The target is a DUF4304 domain-containing protein.

Target sequence: MSVLDRTIAHGFALRMASLGFARHHHRWNRRKGLRVQAVDLQLSSHNTHLGGRLTVNLGVGLRLRTGGWMRAEDCDGWVRIGLLCPDRQDRWYGYDPRDADSVAAALAAALGDIEAHALPWLDSWRAVDTGSAIPRLLLRLVGLRSRKPITDGFRHRR

Starting nanobody (VHH) sequence: EVQLVESGGGLVQAGGSLRLSCAASGSTLSKASVGWYRQAPGKQRVVVASILGRILIYYSNSVKGRFTISRDNAKNTVYLQMNSLKPEDTAVYYCWLQKPYSDAYWGQGTQVTVSS

Predicted starting complex, target first:
């Protein structure tokens, strides 16, 4: 078990569980009625044994069936955590894979951003800033009943 | 290799319109989060409009009702229709694409200048 995996188990995973998330590898799902909320840790493809970074992917969508695991990227909407933070910049949490304290600090920073910025977005369903998430959900439901894709963006027609 | 090429920037008078295009190569736009950021002189790059995953669209408050983002998956192109332009919309506009489990990709930027 890597330093990262041990460090996840001793803090991050315990907090996510206390928030009601179930875990599968580096992915967490929480159900809220018909909705699913996904929080996935993503390791950089450029990580080495000498340097690492991770980020967080968020997903939200309708859960039409029980069971199965929803990956953030398969949800109706998904976003990387940096867009939910005040600076709205892609955000990565760097660590030294050999240094458990640095790994713990990276995970704590990610958890802080999850609690401050991601959970409110996930809970609102309308985390997209406009209040348009409800109209977009309705248009998605209409699109699921229609065989023609919606073209030219919803607001551009006419 | 993913590449994003912006076009459609330029000089326009206040109240005018521009349409920005971003052609992607090396990746499909389907299921990606795509959008536009802008950077005014001396400021940080900030989001203008995004299509988040399949269906969710975000607009910053400063552009709602004036700007429209759209995506044409068949042409692998994302658009930003910019109407009722104001001098404060002057910035370099960057196309942005993010696939699950990858780094973000950025275009080179296109200048938009709105004169009074």
């Amino acid at each position: 078990m890597s330093v990262l995996d041990r460090t996840i188990a001793h803090g991050f995973a315990l907090r996510m569980a206390s928030l009601g998330f179930a875990r599968h590898h580096h992915r967490w799902n929480r159900r809220k009625g018909l909705r699913v909320q996904a929080v996935d840790l993503q390791l950089s493809s450029h990580n080495t044994h000498l340097g690492g970074r991770l980020t967080v992917n968020l997903g939200v969508g309708l859960r039409l069936r029980t069971g199965g695991w929803m990956r953030a990227e398969d949800c109706d909407g998904w976003v990387r955590i940096g867009l939910l933070c005040p600076d709205r910049q892609d955000r990565w949490y760097g660590y030294d894979p050999r240094d458990a304290d640095s790994v713990a600090a990276a995970l704590a920073a990610a958890l802080g951003d999850i609690e401050a910025h991601a959970l409110p977005w996930l809970d609102s369903w309308r985390a997209v800033d406009t209040g348009s998430a409800i109209p977009r959900l309705l248009l998605r439901l209409v699109g699921l009943r229609s065989r023609k894709p919606i073209t030219d963006g919803f607001r551009h027609r006419r | 290799e993913v590449q994003l090429v912006e076009s459609g920037g330029g000089l326009v008078q206040a109240g005018g319109s521009l349409r920005l295009s971003c052609a992607a190569s090396g990746s499909t736009l389907s299921k990606a989060s795509v959008g536009w950021y802008r950077q005014a002189p001396g400021k940080q790059r900030v989001v203008v409009a995004s299509i988040l995953g399949r269906i969710l669209i975000y607009y910053s408050n400063s552009v709602k009702g004036r700007f429209t983002i759209s995506r044409d998956n068949a042409k692998n192109t994302v658009y930003l229709q910019m109407n009722s332009l104001k001098p404060e919309d002057t910035a370099v506009y960057y196309c942005w694409l993010q696939k699950p489990y990858s780094d973000a990709y950025w275009g080179q930027g296109t200048q938009v200048t709105v004169s009074s």

Every statement about binding rests on a prediction of the interface, so structures and outcomes alike are computed, not measured.

What does p.Leu52Ser do in the binder's CDR2? Leu52 (numbered sequentially along the chain) rests against the target's Val79 and Leu83. Predicted binding is about the same, so the starting design remains the template, the best design so far and the basis for the next variant. Ser52 keeps the contact with Val79 but loses Leu83, while the binder's Gly53 gains a backbone-to-backbone hydrogen bond with target Trp78. The gain may offset the loss.

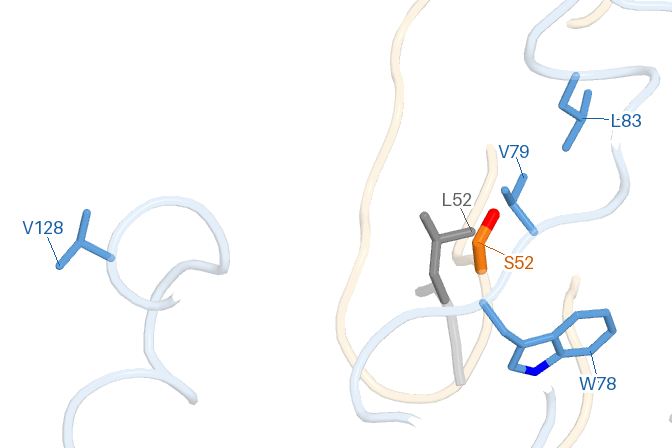
The change p.Leu52Ser, with the old side chain in gray, the new one in orange, and target Trp78, Val79, Leu83 and Val128 in blue. These views use one predicted model apiece and draw its polar contacts as dashes; the description keeps to bonds found in a majority of the models.

How does the more polar p.Ile55Thr fare in the same loop? Ile55 lies against target Asp76 and Arg140. The modelled interaction is essentially unchanged, and the template keeps isoleucine. This variant cannot be placed reliably on the target, so what threonine touches is unknown.

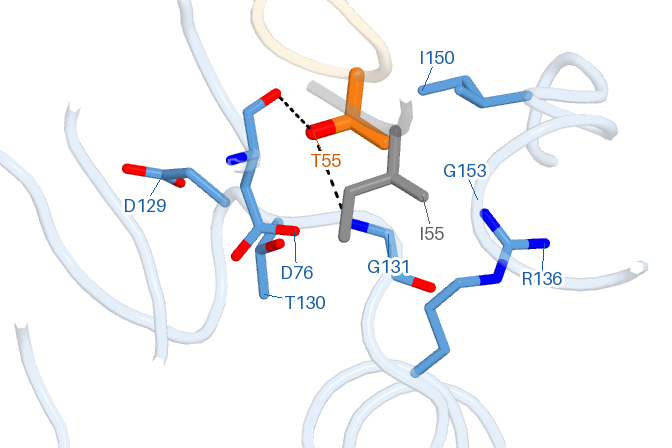
The change p.Ile55Thr, with target residues including Asp76, Asp129, Thr130 and Gly131.

What happens when p.Leu52Tyr in CDR2 is combined with p.Tyr101Leu in CDR3? Leu52 touches target Val79 and Leu83, while Tyr101 hydrogen-bonds to target Arg27 and packs against it, Gln42 and Glu73. This variant is predicted to bind much more tightly and becomes the template.

Tyr52 now meets target Val79, Trp121 and Trp125. Leu101 still touches Gln42 and Glu73, and its backbone hydrogen-bonds to target Gln42 and Arg80. The binder shifts, its Tyr37 and Gln98 gaining hydrogen bonds to the backbone of target Leu83 and Arg80 respectively, while its framework residues Arg45 and Val47 lose contacts. An aromatic ring plausibly suits the tryptophans, and leucine may let CDR3 settle better, but neither change can be credited alone.

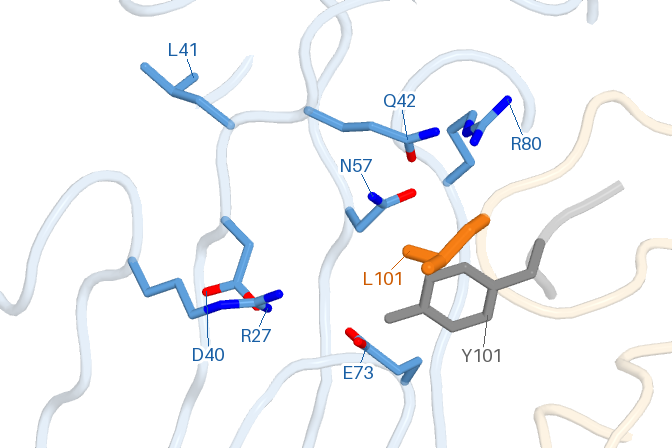
The change p.Tyr101Leu, with target residues including Arg27, Gln42, Glu73 and Arg80.

What comes of adding a side chain in CDR2 with p.Gly53Asn? Gly53 only grazes target Asp76, Gly77 and Trp78. The modelled interaction gets much weaker, and the change is dropped. No dependable pose emerges, but asparagine may crowd this target strand or disfavor a backbone shape that glycine adopts easily.

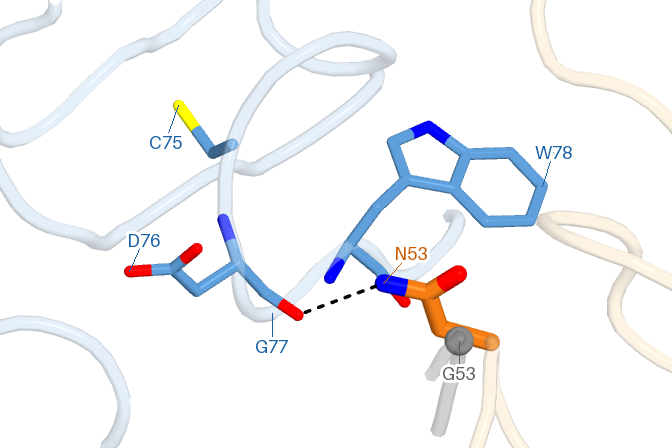
The change p.Gly53Asn beside target Cys75, Asp76, Gly77 and Trp78.

How does CDR1 respond to p.Ser33Glu? Ser33 sits against target Trp78 and hydrogen-bonds to its backbone. The variant is predicted to bind far more weakly, so serine stays. Its contacts are uncertain, though a long, charged glutamate probably cannot stand in for a small hydroxyl group so close to the target's backbone.

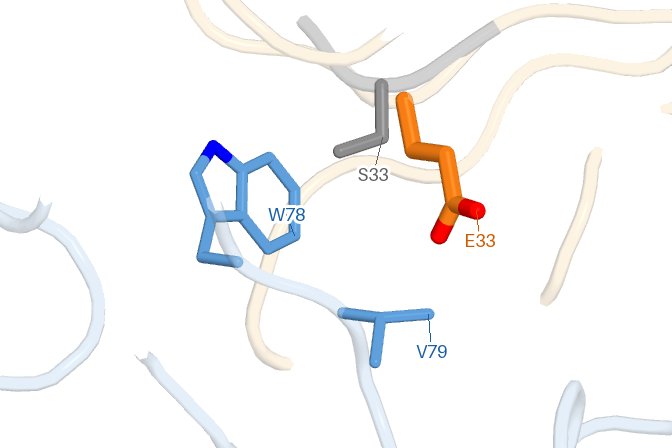
The change p.Ser33Glu, laid onto the template's pose, with target Trp78 and Val79.

What is the effect of p.Ser102Arg in CDR3? Ser102 uses its backbone to hydrogen-bond to target Arg80. The modelled interaction gets stronger, and Arg102 joins the template. Arginine makes the same backbone bond and shows no new partner, so the contacts do not explain the gain.

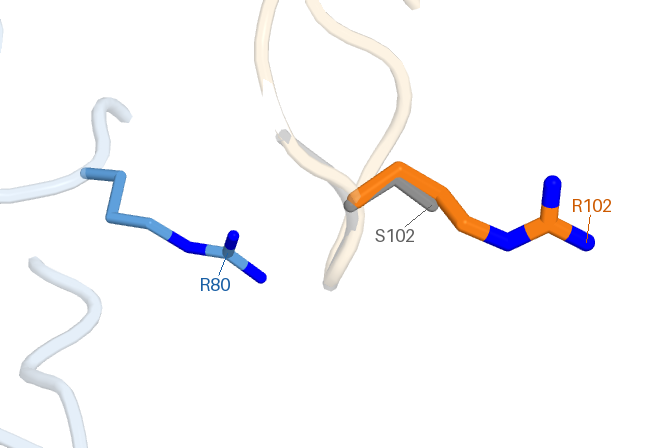
The change p.Ser102Arg next to target Arg80.

What if CDR2 takes p.Tyr52Glu and p.Arg54Phe together? Tyr52 lies against target Val79, Trp121 and Trp125. Arg54 engages target Asp76 through packing, a salt bridge and a hydrogen bond between backbones. Predicted binding is much weaker, and neither change is kept. The model offers no trustworthy arrangement. Putting a charge on a hydrophobic patch and removing a salt bridge could each be costly, and their effects cannot be separated here.

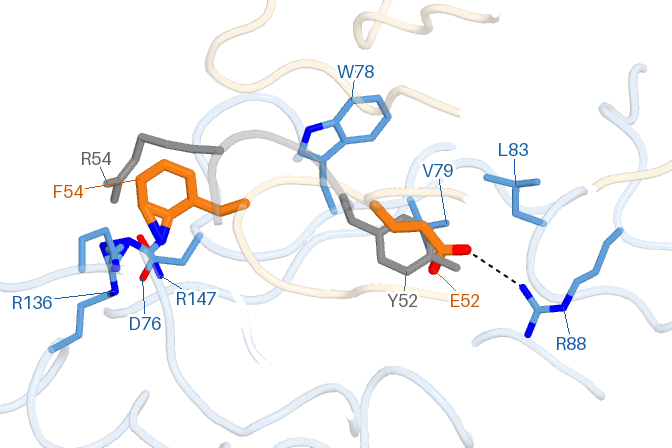
The changes p.Tyr52Glu and p.Arg54Phe, with target residues including Asp76, Trp78, Val79 and Leu83.

What does p.Gly53Asn do now that the template carries Arg102? Gly53 still just brushes target Asp76, Gly77 and Trp78. Once again the variant is predicted to bind much more weakly, and glycine stays. The pose is again unresolved, and the repeat suggests a local problem that the change in CDR3 does not relieve.

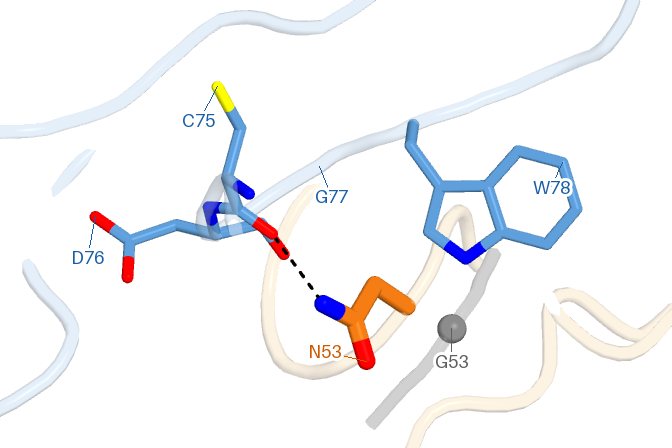
The change p.Gly53Asn, shown with target Cys75, Asp76, Gly77 and Trp78.

And how does a smaller side chain fare there, with p.Gly53Ser? The glycine it replaces makes only glancing contact with target Asp76 to Trp78. The modelled interaction gets weaker, though less so than with asparagine, and the template is unchanged. Ser53 packs against target Gly77 and Trp78, and binder Tyr52 also reaches Gly77. However, binder Ser33 loses its packing with target Trp78, and binder Leu56 with target Asp129. Added bulk here seems to unsettle other contacts.

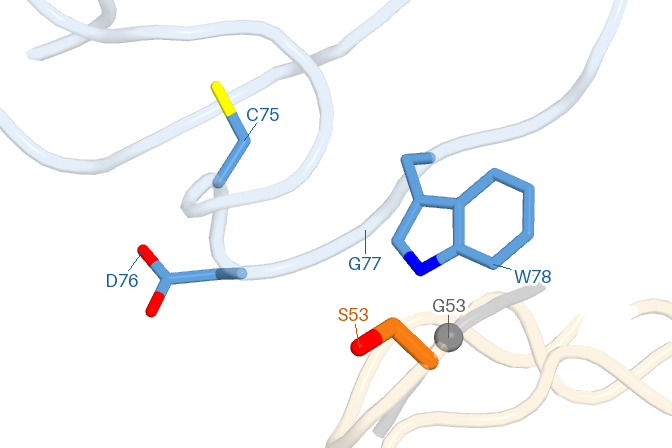
The change p.Gly53Ser beside target Cys75, Asp76, Gly77 and Trp78.

What follows from placing a ring in CDR3 with p.Gln98Tyr? Gln98 leans on target Trp78 and hydrogen-bonds to target Asp90 and the backbone of Arg80. The variant is predicted to bind far more weakly and is set aside. Its position on the target is uncertain. A glutamine amide can both donate and accept hydrogen bonds, and a rigid, bulky tyrosine probably cannot reach the same partners.

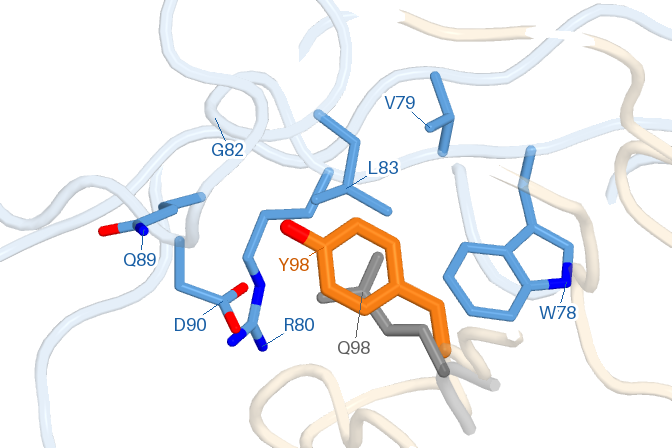
The change p.Gln98Tyr, laid onto the template's pose, with target residues including Trp78, Arg80 and Asp90.

How do p.Tyr52Phe in CDR2 and p.Pro100Ile in CDR3 act as a pair? Tyr52 contacts target Val79, Trp121 and Trp125, and Pro100 rests on target Trp78. The modelled interaction gets much weaker, so both are discarded. Phe52 keeps the same partners, and Ile100 touches target Glu73 as well as Trp78. The binder shifts, and its Gln98 gains contact with target Leu83 but loses the hydrogen bond to Asp90. The missing hydroxyl, the loss of proline's rigidity, or both could be responsible.

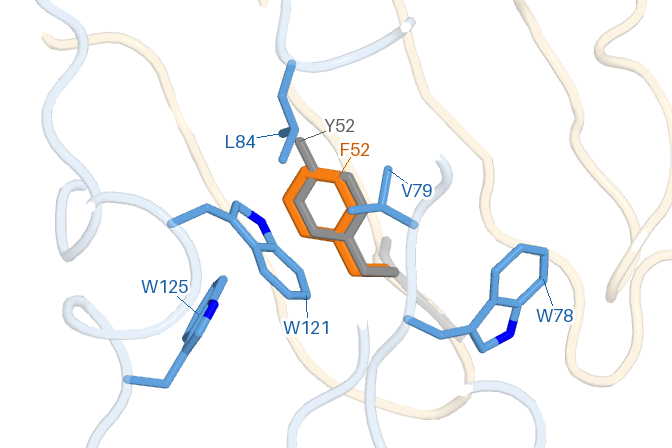
The change p.Tyr52Phe, with target Trp78, Val79, Leu84, Trp121 and Trp125.

What does trading charge for a branched hydrophobic group do in p.Lys99Ile? Lys99, in CDR3, hardly reaches target Trp78. Predicted binding becomes far weaker, and lysine is retained. There is no reliable pose, and so slight an original contact does not explain the drop. Lysine may matter to the loop's shape instead.

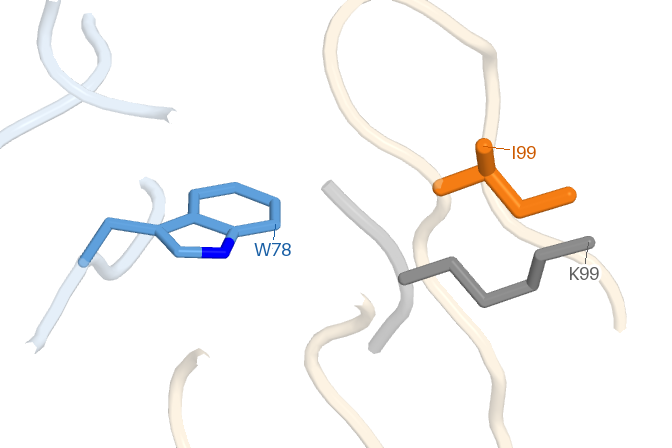
The change p.Lys99Ile near target Trp78.

What does p.Tyr52Phe do by itself? It removes only the hydroxyl from the ring that lies against target Val79, Trp121 and Trp125. This variant is predicted to bind much more weakly, so tyrosine stays. In a shifted pose, Phe52 touches target Val79 and Leu83 but neither tryptophan, and binder Leu56 loses target Asp129. The hydroxyl appears to matter, although no hydrogen bond is seen for it. Lost tryptophan contact cannot be the whole explanation for both Phe52 variants, since the paired one keeps it.

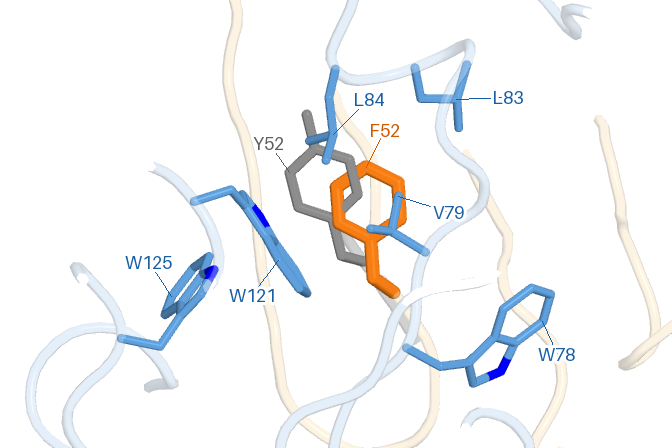
The change p.Tyr52Phe alone, with target residues including Val79, Leu83, Trp121 and Trp125.

How does CDR3 take p.Pro100Ala? The ring of Pro100 sits against target Trp78. The modelled interaction gets far weaker, and the template keeps proline. Alanine's contacts cannot be assigned with confidence. Proline may both stiffen the loop and present a good surface to the tryptophan.

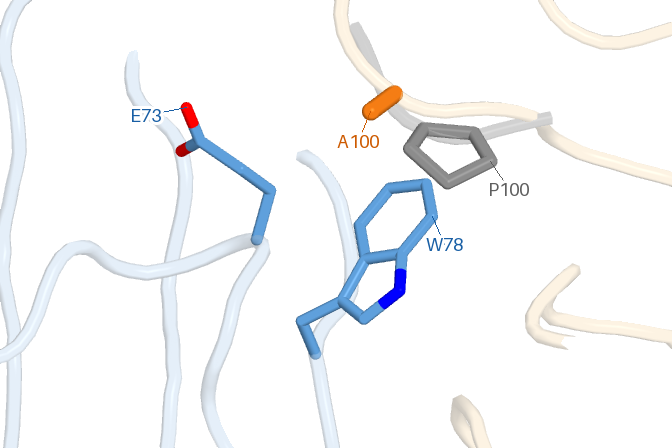
The change p.Pro100Ala, with target Glu73 and Trp78.

What results from p.Tyr58Gln in CDR2? Tyr58 only skims target Trp125. The variant is predicted to bind more tightly and becomes the template. Gln58 packs against Trp125, the pose shifts, and the binder's framework residue Trp106 gains contact with target Gln89. A slimmer, more flexible side chain may let the binder seat itself better.

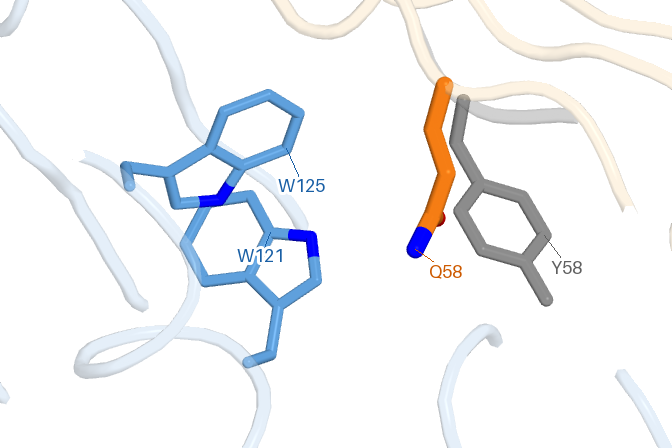
The change p.Tyr58Gln, with target Trp121 and Trp125.

What about the neighboring p.Ile57Thr? Ile57 has only marginal contact with target Trp125. The modelled interaction stays about level, and the change is not carried forward. Thr57 is just as peripheral, which probably explains why the swap matters little.

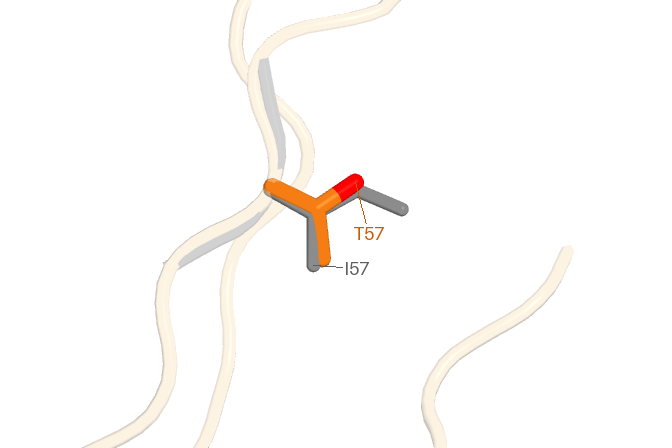
The change p.Ile57Thr, with no target residue near enough to be drawn.

What does lengthening an acidic side chain in CDR3 do, as in p.Asp103Glu? Asp103 forms a salt bridge with target Arg80, hydrogen-bonds to target Trp92, and touches the like-charged target Asp90. The variant is predicted to bind more weakly, so aspartate stays. Glu103 loses the salt bridge, hydrogen bond and packing, yet remains near the charge of Asp90. As the pose shifts, binder Gln98 and Ala104 lose their hydrogen bonds to Asp90, and binder Leu56 leaves target Asp129. Reach appears to matter here, beyond charge alone.

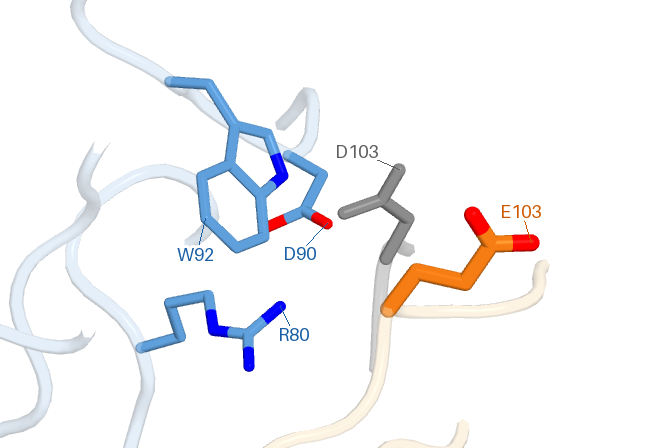
The change p.Asp103Glu, with target Arg80, Asp90 and Trp92.

What happens with p.Pro100Asp and p.Leu101Val side by side in CDR3? Pro100 rests on target Trp78, while Leu101 touches target Gln42 and Glu73 and hydrogen-bonds through its backbone to Gln42 and Arg80. The modelled interaction gets much weaker, and the template stands. No convincing pose is found. Aspartate gives up proline's ring and may be repelled by Glu73, and valine may be too short, but the share of each is unknown.

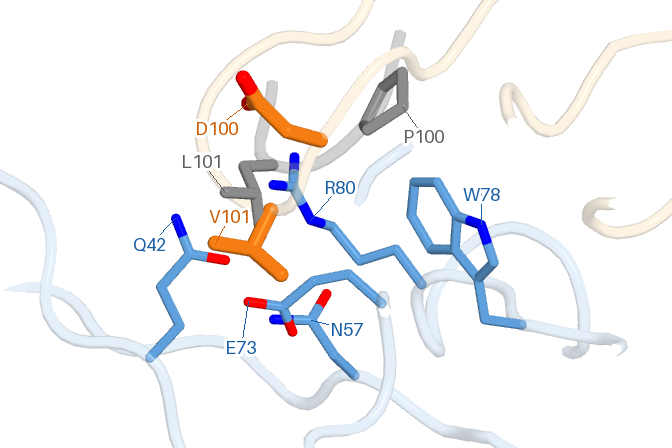
The changes p.Pro100Asp and p.Leu101Val, with target Gln42, Asn57, Glu73, Trp78 and Arg80.

The best design overall carries p.Leu52Tyr, p.Tyr58Gln, p.Tyr101Leu and p.Ser102Arg. It is predicted to bind much more tightly than the starting nanobody, and its interface is modelled with confidence.

Its sequence is: EVQLVESGGGLVQAGGSLRLSCAASGSTLSKASVGWYRQAPGKQRVVVASIYGRILIQYSNSVKGRFTISRDNAKNTVYLQMNSLKPEDTAVYYCWLQKPLRDAYWGQGTQVTVSS

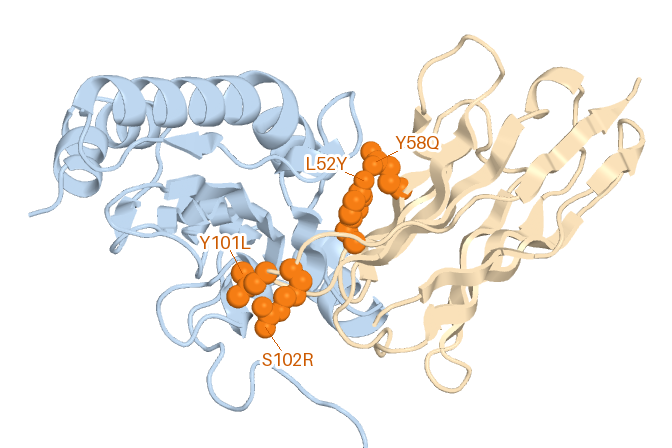
The whole final complex, with the target in pale blue, the binder in pale orange, and side chains that differ from the start as orange spheres.

The predictions favor a binder that fits closely along the target strand from Asp76 to Arg80. On the binder, that means a small hydrogen-bonding serine at 33 and glycine at 53. Binder Arg54 pairs with target Asp76, though it is never tested alone. For the target's hydrophobic patch of Val79, Trp121 and Trp125, the predictions favor tyrosine at binder position 52, hydroxyl included, and glutamine over tyrosine at 58. Positions 55 and 57 accept threonine with no evident gain or loss.

In the binder's CDR3, they favor Gln98 to hydrogen-bond with target Asp90, Pro100 against target Trp78, and the short Asp103 to meet target Arg80 and Trp92. Binder Leu101, introduced together with Tyr52, and Arg102 hold target Arg80 through their backbones. The preference for lysine at 99 and arginine at 102 is not explained by contacts.

The predictions argue against adding a side chain at 53, glutamate at 33 or 103, phenylalanine at 52, tyrosine at 98, isoleucine at 99, and replacing Pro100. Against this target, even a conservative swap, or a change at a residue with little contact, can cost a great deal of predicted binding.